A leucine on one strand of the ribosome maturation factor RimM presents both its greasy side chain and its polar backbone to the minibinder studied here. The binder's third helix lies across this site, while its first helix runs beside a neighbouring loop.

Target: MEDLVSIGFTKKSHGFRGEIKMNVKDEFVEDFLNAEVVFIEISGRTAPFFIENVRYSGHTLLSKFEDIDSPEAALPLTSKPVFLRRSDLIPESEKLLEVSENALSFARLQGFTLIDSDFGKVGPIKEVVEYPQQEMALVRFGEKELLIPLHKDLIVSIDESAKEIKMTLPEGLLDL

Starting binder: SLEEELEDALDEIEELVERESPTKSASEIIREVKEKVKKFGEKDMQFFVQYAILNIYLVRKRRRQ

All structures and outcomes are computed, and none has been checked by experiment. Each variant is built on the current lead, the best design so far, and compared with it. Mutations always refer to the binder.

## Variant 1

What does Gln50Glu, in the middle of helix 3, do to the starting design?

Result: Predicted affinity is far lower. Gln50 hydrogen-bonds to the backbone of target Leu147 and Leu173. Glutamate still touches both but loses those bonds and the contacts with target Met136 and Leu176. Binder Gln46 also loses its bond to Leu147. Glutamate lacks the amide NH₂ that can donate to backbone carbonyls, and its charge probably suits these hydrophobic surroundings poorly.

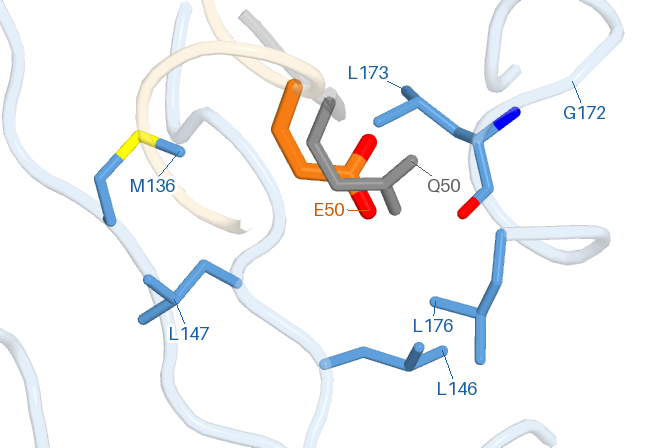
Gln50Glu near target Met136, Leu147 and Leu173, with the old side chain gray, the new one orange and target residues blue. Dashes in these pictures mark polar contacts in a single prediction; the discussion ignores those that don't recur across predictions.

## Variant 2

How does Gln46Leu + Tyr57Asn, both in helix 3, fare?

Result: The modelled interface deteriorates sharply. Gln46 bonds to the backbone of target Glu145 and Leu147 and touches Leu146 and Leu176, whereas leucine keeps only a contact with Leu147. The shorter Asn57 retains target Pro170 but loses Leu154. Either loss could be responsible, and new contacts from binder Glu7 and Arg62 do not compensate.

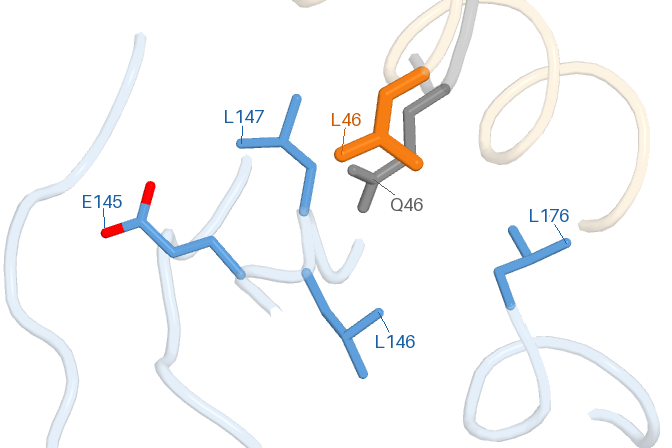
Gln46Leu beside target Glu145, Leu146, Leu147 and Leu176.

## Variant 3

What follows from Glu3Arg + Arg62Met, near opposite ends of the binder?

Result: This variant is less likely to bind, by the model. Neither position holds a steady contact with RimM before or after, so the contacts leave the decline unexplained.

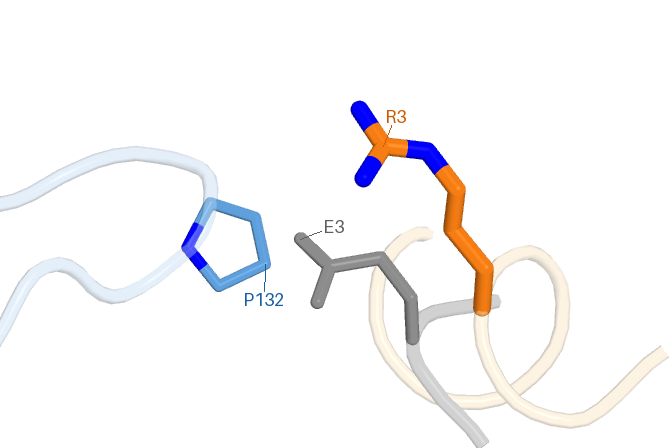
Glu3Arg with target Pro132.

## Variant 4

How does helix 1 respond to Glu3Asn + Leu10Tyr?

Result: The design ranks far lower. Position 3 still makes no steady contact, Tyr10 meets target Pro132 and Gln133 as leucine did, and binder Tyr51 gains a contact with Gln133. The bulky ring may fit awkwardly against this loop, but the contacts do not show that, and Asn3 may share the blame.

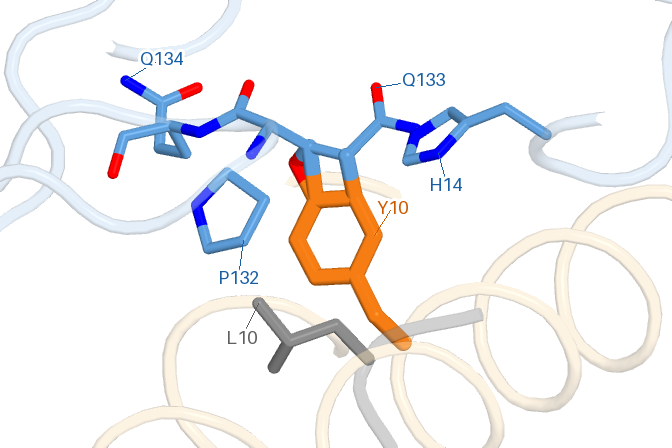
Leu10Tyr among target His14, Pro132, Gln133 and Gln134.

## Variant 5

What about Leu10Val, at the same helix 1 position?

Result: The modelled interface improves. Valine gives up target Pro132 and keeps Gln133, so added contact is not the reason. A compact side chain may let the helix settle more comfortably against the loop, which would also fit the tyrosine outcome. Leu10Val is carried forward into the current lead.

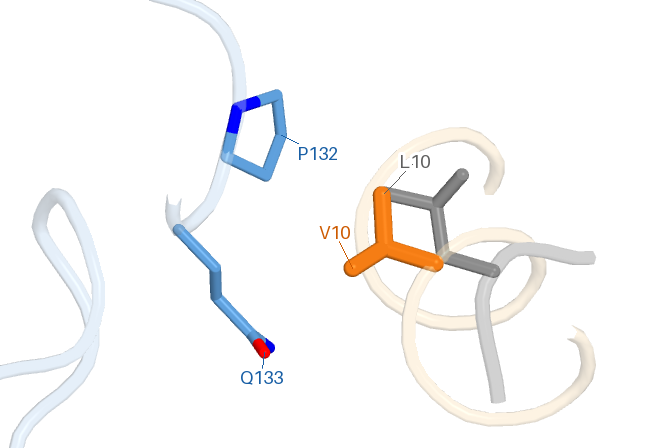
Leu10Val next to target Pro132 and Gln133.

## Variant 6

What is the effect of Asp11Asn + Asp44Glu, in helices 1 and 3?

Result: Predicted affinity is about the same. Asn11 preserves the hydrogen bonds that Asp11 makes in the current lead with target His14 and Gln133, suggesting they need no charge. The longer Glu44 loses the bond to target Tyr131, with no evident net cost. Neither mutation is kept.

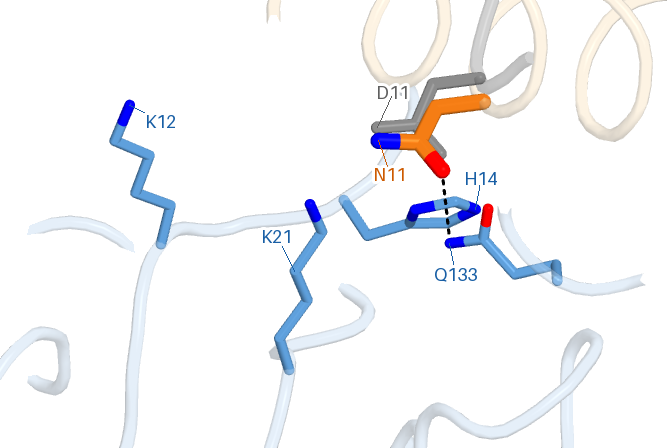
Asp11Asn near target Lys12, His14, Lys21 and Gln133.

## Variant 7

Does Glu15Asp, in helix 1, alter the prediction?

Result: The ranking hardly moves, and the current lead stays. Glu15 rests against target Gly15 and Phe16, while aspartate, a carbon shorter, makes no steady contact. This peripheral touch seems to contribute little.

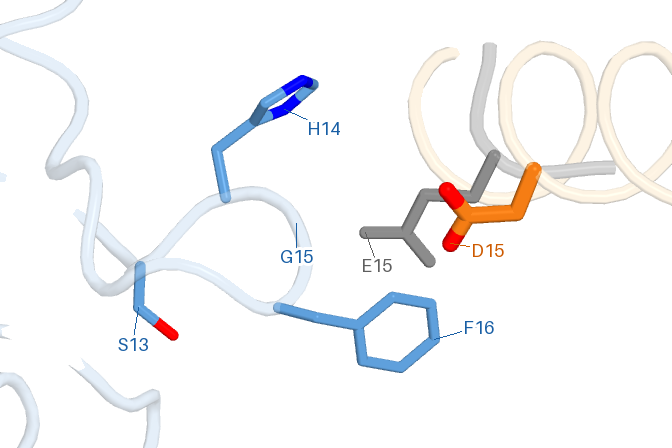
Glu15Asp alongside target His14, Gly15 and Phe16.

## Variant 8

What happens when Tyr51Phe removes a hydroxyl from helix 3?

Result: The modelled interface holds steady. Both rings lie against target Gln134, and binder Gln50 regains its contact with Met136. The hydroxyl appears dispensable, but with no gain the current lead keeps tyrosine.

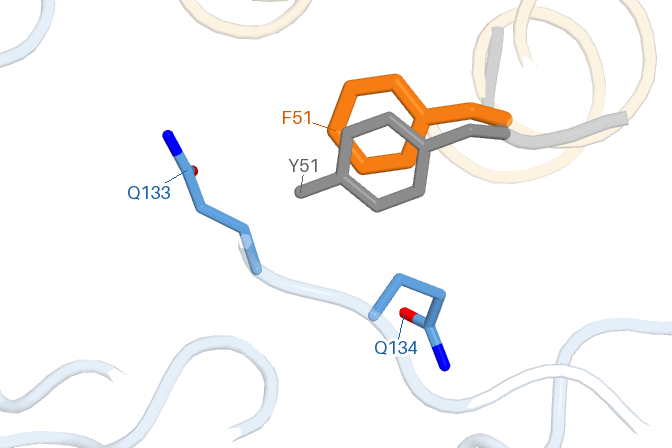
Tyr51Phe by target Gln133 and Gln134.

## Variant 9

How does Glu3Tyr + Ala26Gln, in helices 1 and 2, compare?

Result: The pair is predicted to stabilize the complex. Both positions previously had no steady contact. Now Tyr3 meets target Pro132, and Gln26 hydrogen-bonds to the backbone of target Glu171, although binder Gln50 lets go of Leu176. Aromatic rings pair well with proline, and glutamine has reach and polarity that alanine lacks, so either could explain the gain. Both join Val10 in the current lead.

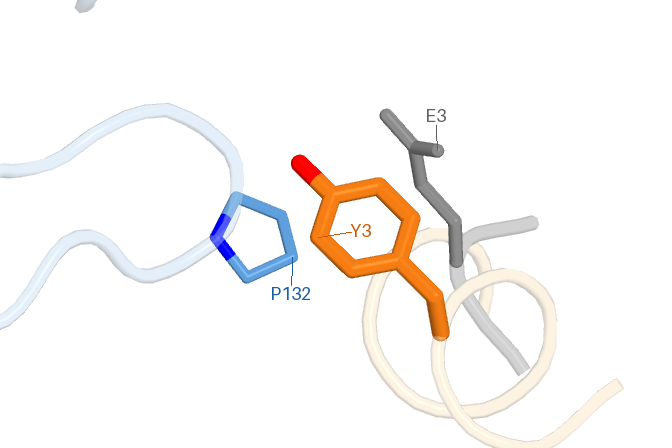
Glu3Tyr and target Pro132.

## Variant 10

What comes of shortening side chains in helices 1 and 3 with Leu6Ala + Gln50Asn?

Result: Predicted affinity is lower. Ala6 still touches target Pro132. Asn50 keeps the backbone bond to target Leu147 but loses the one to Leu173, along with its packing against Leu147. The shorter amide probably cannot span both backbone sites, though the smaller residue at position 6 may also contribute.

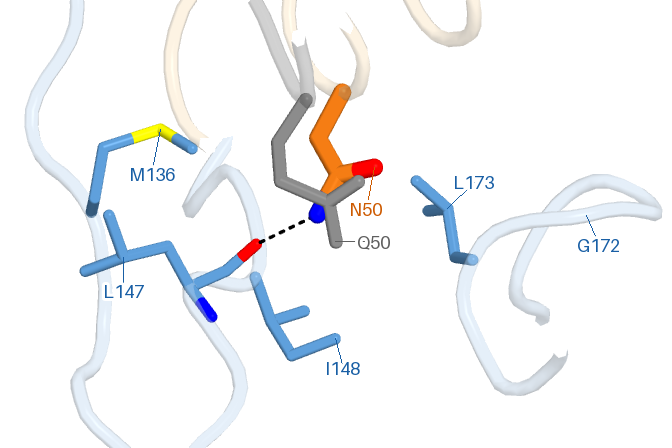
Gln50Asn with target Met136, Leu147 and Leu173.

## Variant 11

How does the design respond to Phe47Leu in helix 3?

Result: It is less likely to bind, by the model. Leucine touches target Tyr131 and Met136 just as phenylalanine does, but binder Asp44 loses its bond to Tyr131. Variant 6 loses that bond without a net penalty, so the likelier cause is that a flat ring fits the tyrosine and methionine better than a branched chain.

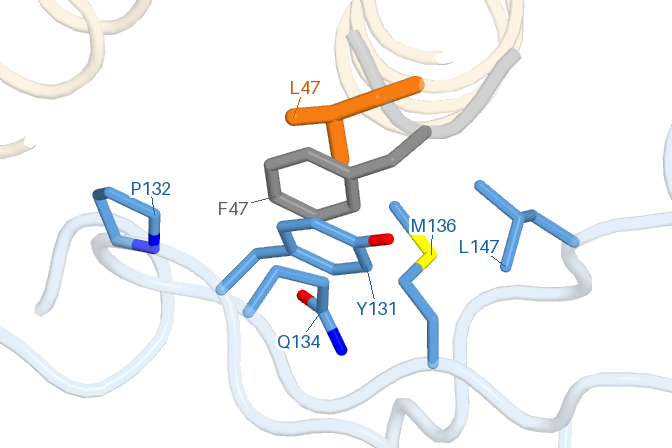
Phe47Leu facing target Tyr131, Met136 and Leu147.

## Variant 12

What does Glu4Asp + Lys38Ala, in helix 1 and a binder loop, change?

Result: The variant ranks level with the current lead and is not adopted. Neither position contacts RimM steadily in either form. A salt bridge appears between binder Asp8 and target Lys12 without a net benefit.

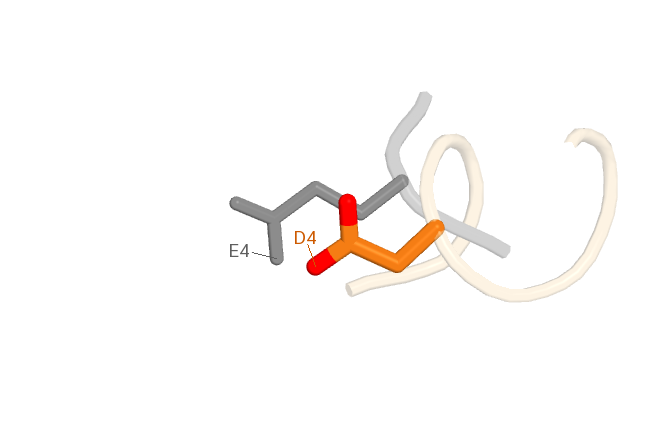
Glu4Asp, with no target residue close enough to draw.

## Variant 13

Where does Glu14Leu + Gln50Tyr, in helices 1 and 3, leave the design?

Result: The pair is predicted to destabilize the complex severely. Glu14 only grazes target His14 and Gln133, and Leu14 makes no steady contact. Tyr50 touches target Leu146, Leu147, Leu173 and Leu176 but forms neither of glutamine's backbone bonds. As in variant 1, binder Gln46 loses its hold on Leu146 and the Leu147 backbone. Position 50 is thus the stronger suspect, and wider hydrophobic contact seems a poor substitute for those bonds.

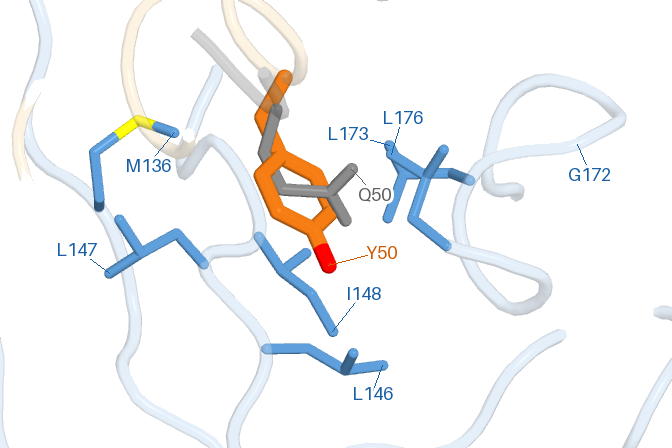
Gln50Tyr amid target Leu146, Leu147, Leu173 and Leu176.

## Variant 14

Does Leu6Met, in helix 1, make a difference?

Result: Predicted affinity is essentially unchanged, so Leu6 stays. The flexible methionine keeps target Pro132 and also reaches Tyr131. Meanwhile binder Gln50 regains Leu176, and Asp44 loses its bond to Tyr131. These shifts may cancel, or each may matter little.

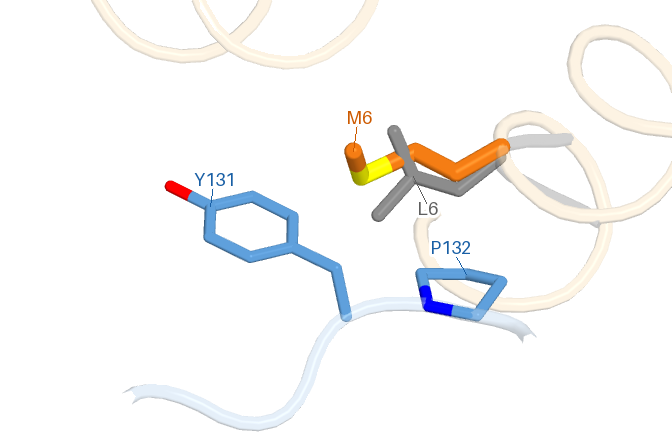
Leu6Met near target Tyr131 and Pro132, with the old binder laid onto the new pose.

## Variant 15

What does the model make of Glu14Lys + Tyr51Phe, in helices 1 and 3?

Result: The modelled interface is no better or worse, and the current lead stands. Lys14 hydrogen-bonds to target Ser57 and Gln133 but brings its positive charge close to target Arg55, which may offset the benefit. Phe51 retains target Gln134, as it does alone, and the salt bridge from binder Asp8 to target Lys12 reappears.

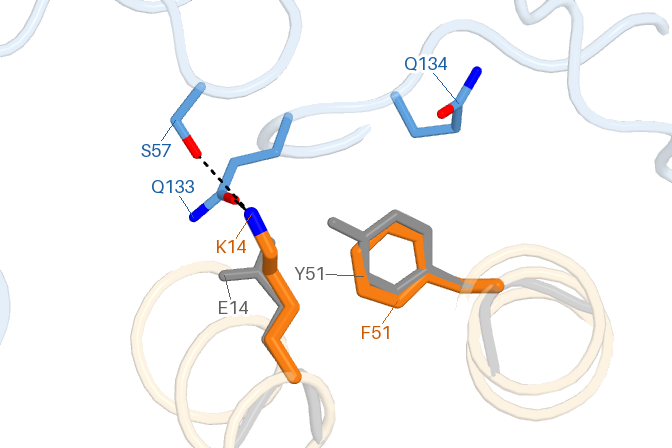
Glu14Lys and Tyr51Phe with target Ser57, Gln133 and Gln134, the old binder laid onto the new pose.

## Variant 16

How does Glu7Asp + Lys43Met, in helices 1 and 3, turn out?

Result: It is about as likely to bind, by the model, and is not carried forward. Position 7 moves from target Pro132 to Lys11. Lys43 forms a salt bridge with target Glu145 and touches Leu147, while methionine keeps Leu147 and trades the bridge for contact with Leu138. Hydrophobic packing may make up for the lost charge pair.

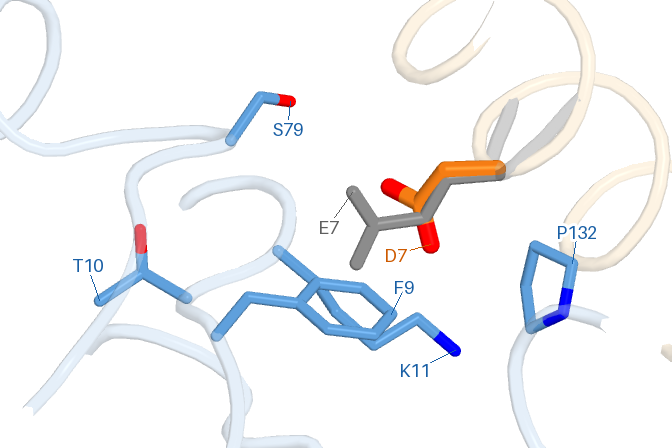
Glu7Asp near target Phe9, Lys11 and Pro132, with the old binder laid onto the new pose.

## Variant 17

And Glu7Asp + Lys61Glu, which includes a charge reversal late in helix 3?

Result: The ranking stays about the same, and neither mutation is kept. Here Asp7 remains against target Pro132 and adds a hydrogen bond to Gln133. Glu61 loses lysine's salt bridge with target Asp153 and makes no steady contact. That bridge may be worth little at the edge of the site, or the new bond may mask its loss.

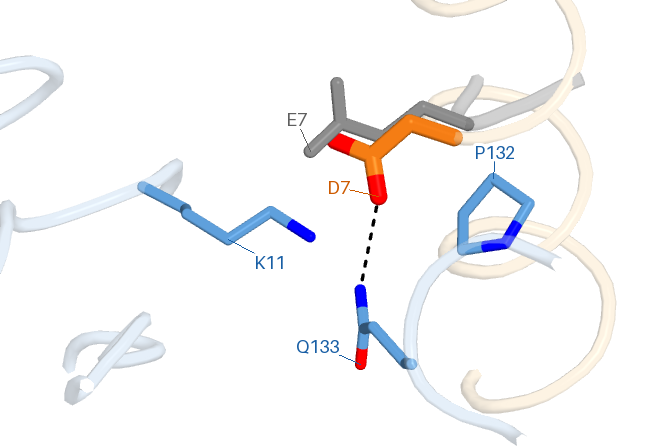
Glu7Asp beside target Lys11, Pro132 and Gln133.

## The overall best design

The best design is variant 9, which carries Glu3Tyr + Leu10Val + Ala26Gln. It ranks higher than the start, and its interface is predicted with confidence.

Final binder: SLYEELEDAVDEIEELVERESPTKSQSEIIREVKEKVKKFGEKDMQFFVQYAILNIYLVRKRRRQ

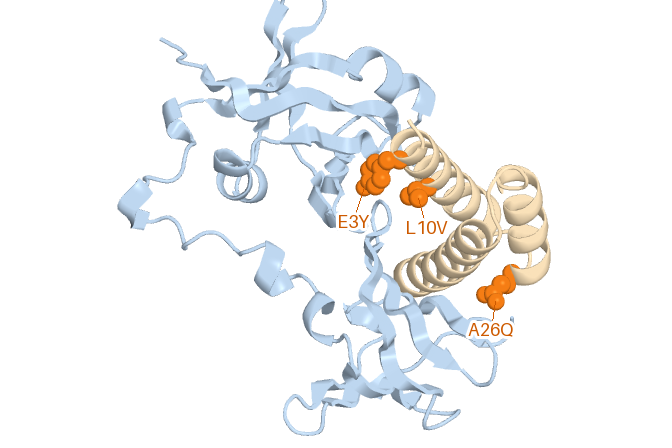
The final complex, with RimM pale blue, the binder pale orange and the side chains that differ from the start as orange spheres.

## What RimM wants from a binder

The predictions favor a helix 3 that hydrogen-bonds to the target backbone among hydrophobic side chains. Gln50 bridges target Leu147 and Leu173, and every variant replacing it, whether with an acid, a shorter amide or a ring, ranks lower. Gln46 bonds to target Glu145 and Leu147 and also looks worth keeping, though it is never mutated alone. Position 47 prefers phenylalanine to leucine against target Tyr131 and Met136, while position 51 accepts tyrosine or phenylalanine. Binder Ile53, Leu54, Tyr57 and Leu58 extend the hydrophobic face, but their individual contributions are untested.

Beside target Pro132 and Gln133, the model favors a compact valine at position 10. It also favors Tyr3 together with Gln26, which reaches the backbone of target Glu171. The charged residues at binder positions 7, 11, 15, 43, 44 and 61 appear more tolerant of change, mostly on the evidence of paired mutations. The changes to avoid are those that give up the glutamines' backbone bonds or the ring at position 47, and probably those that add bulk at position 10.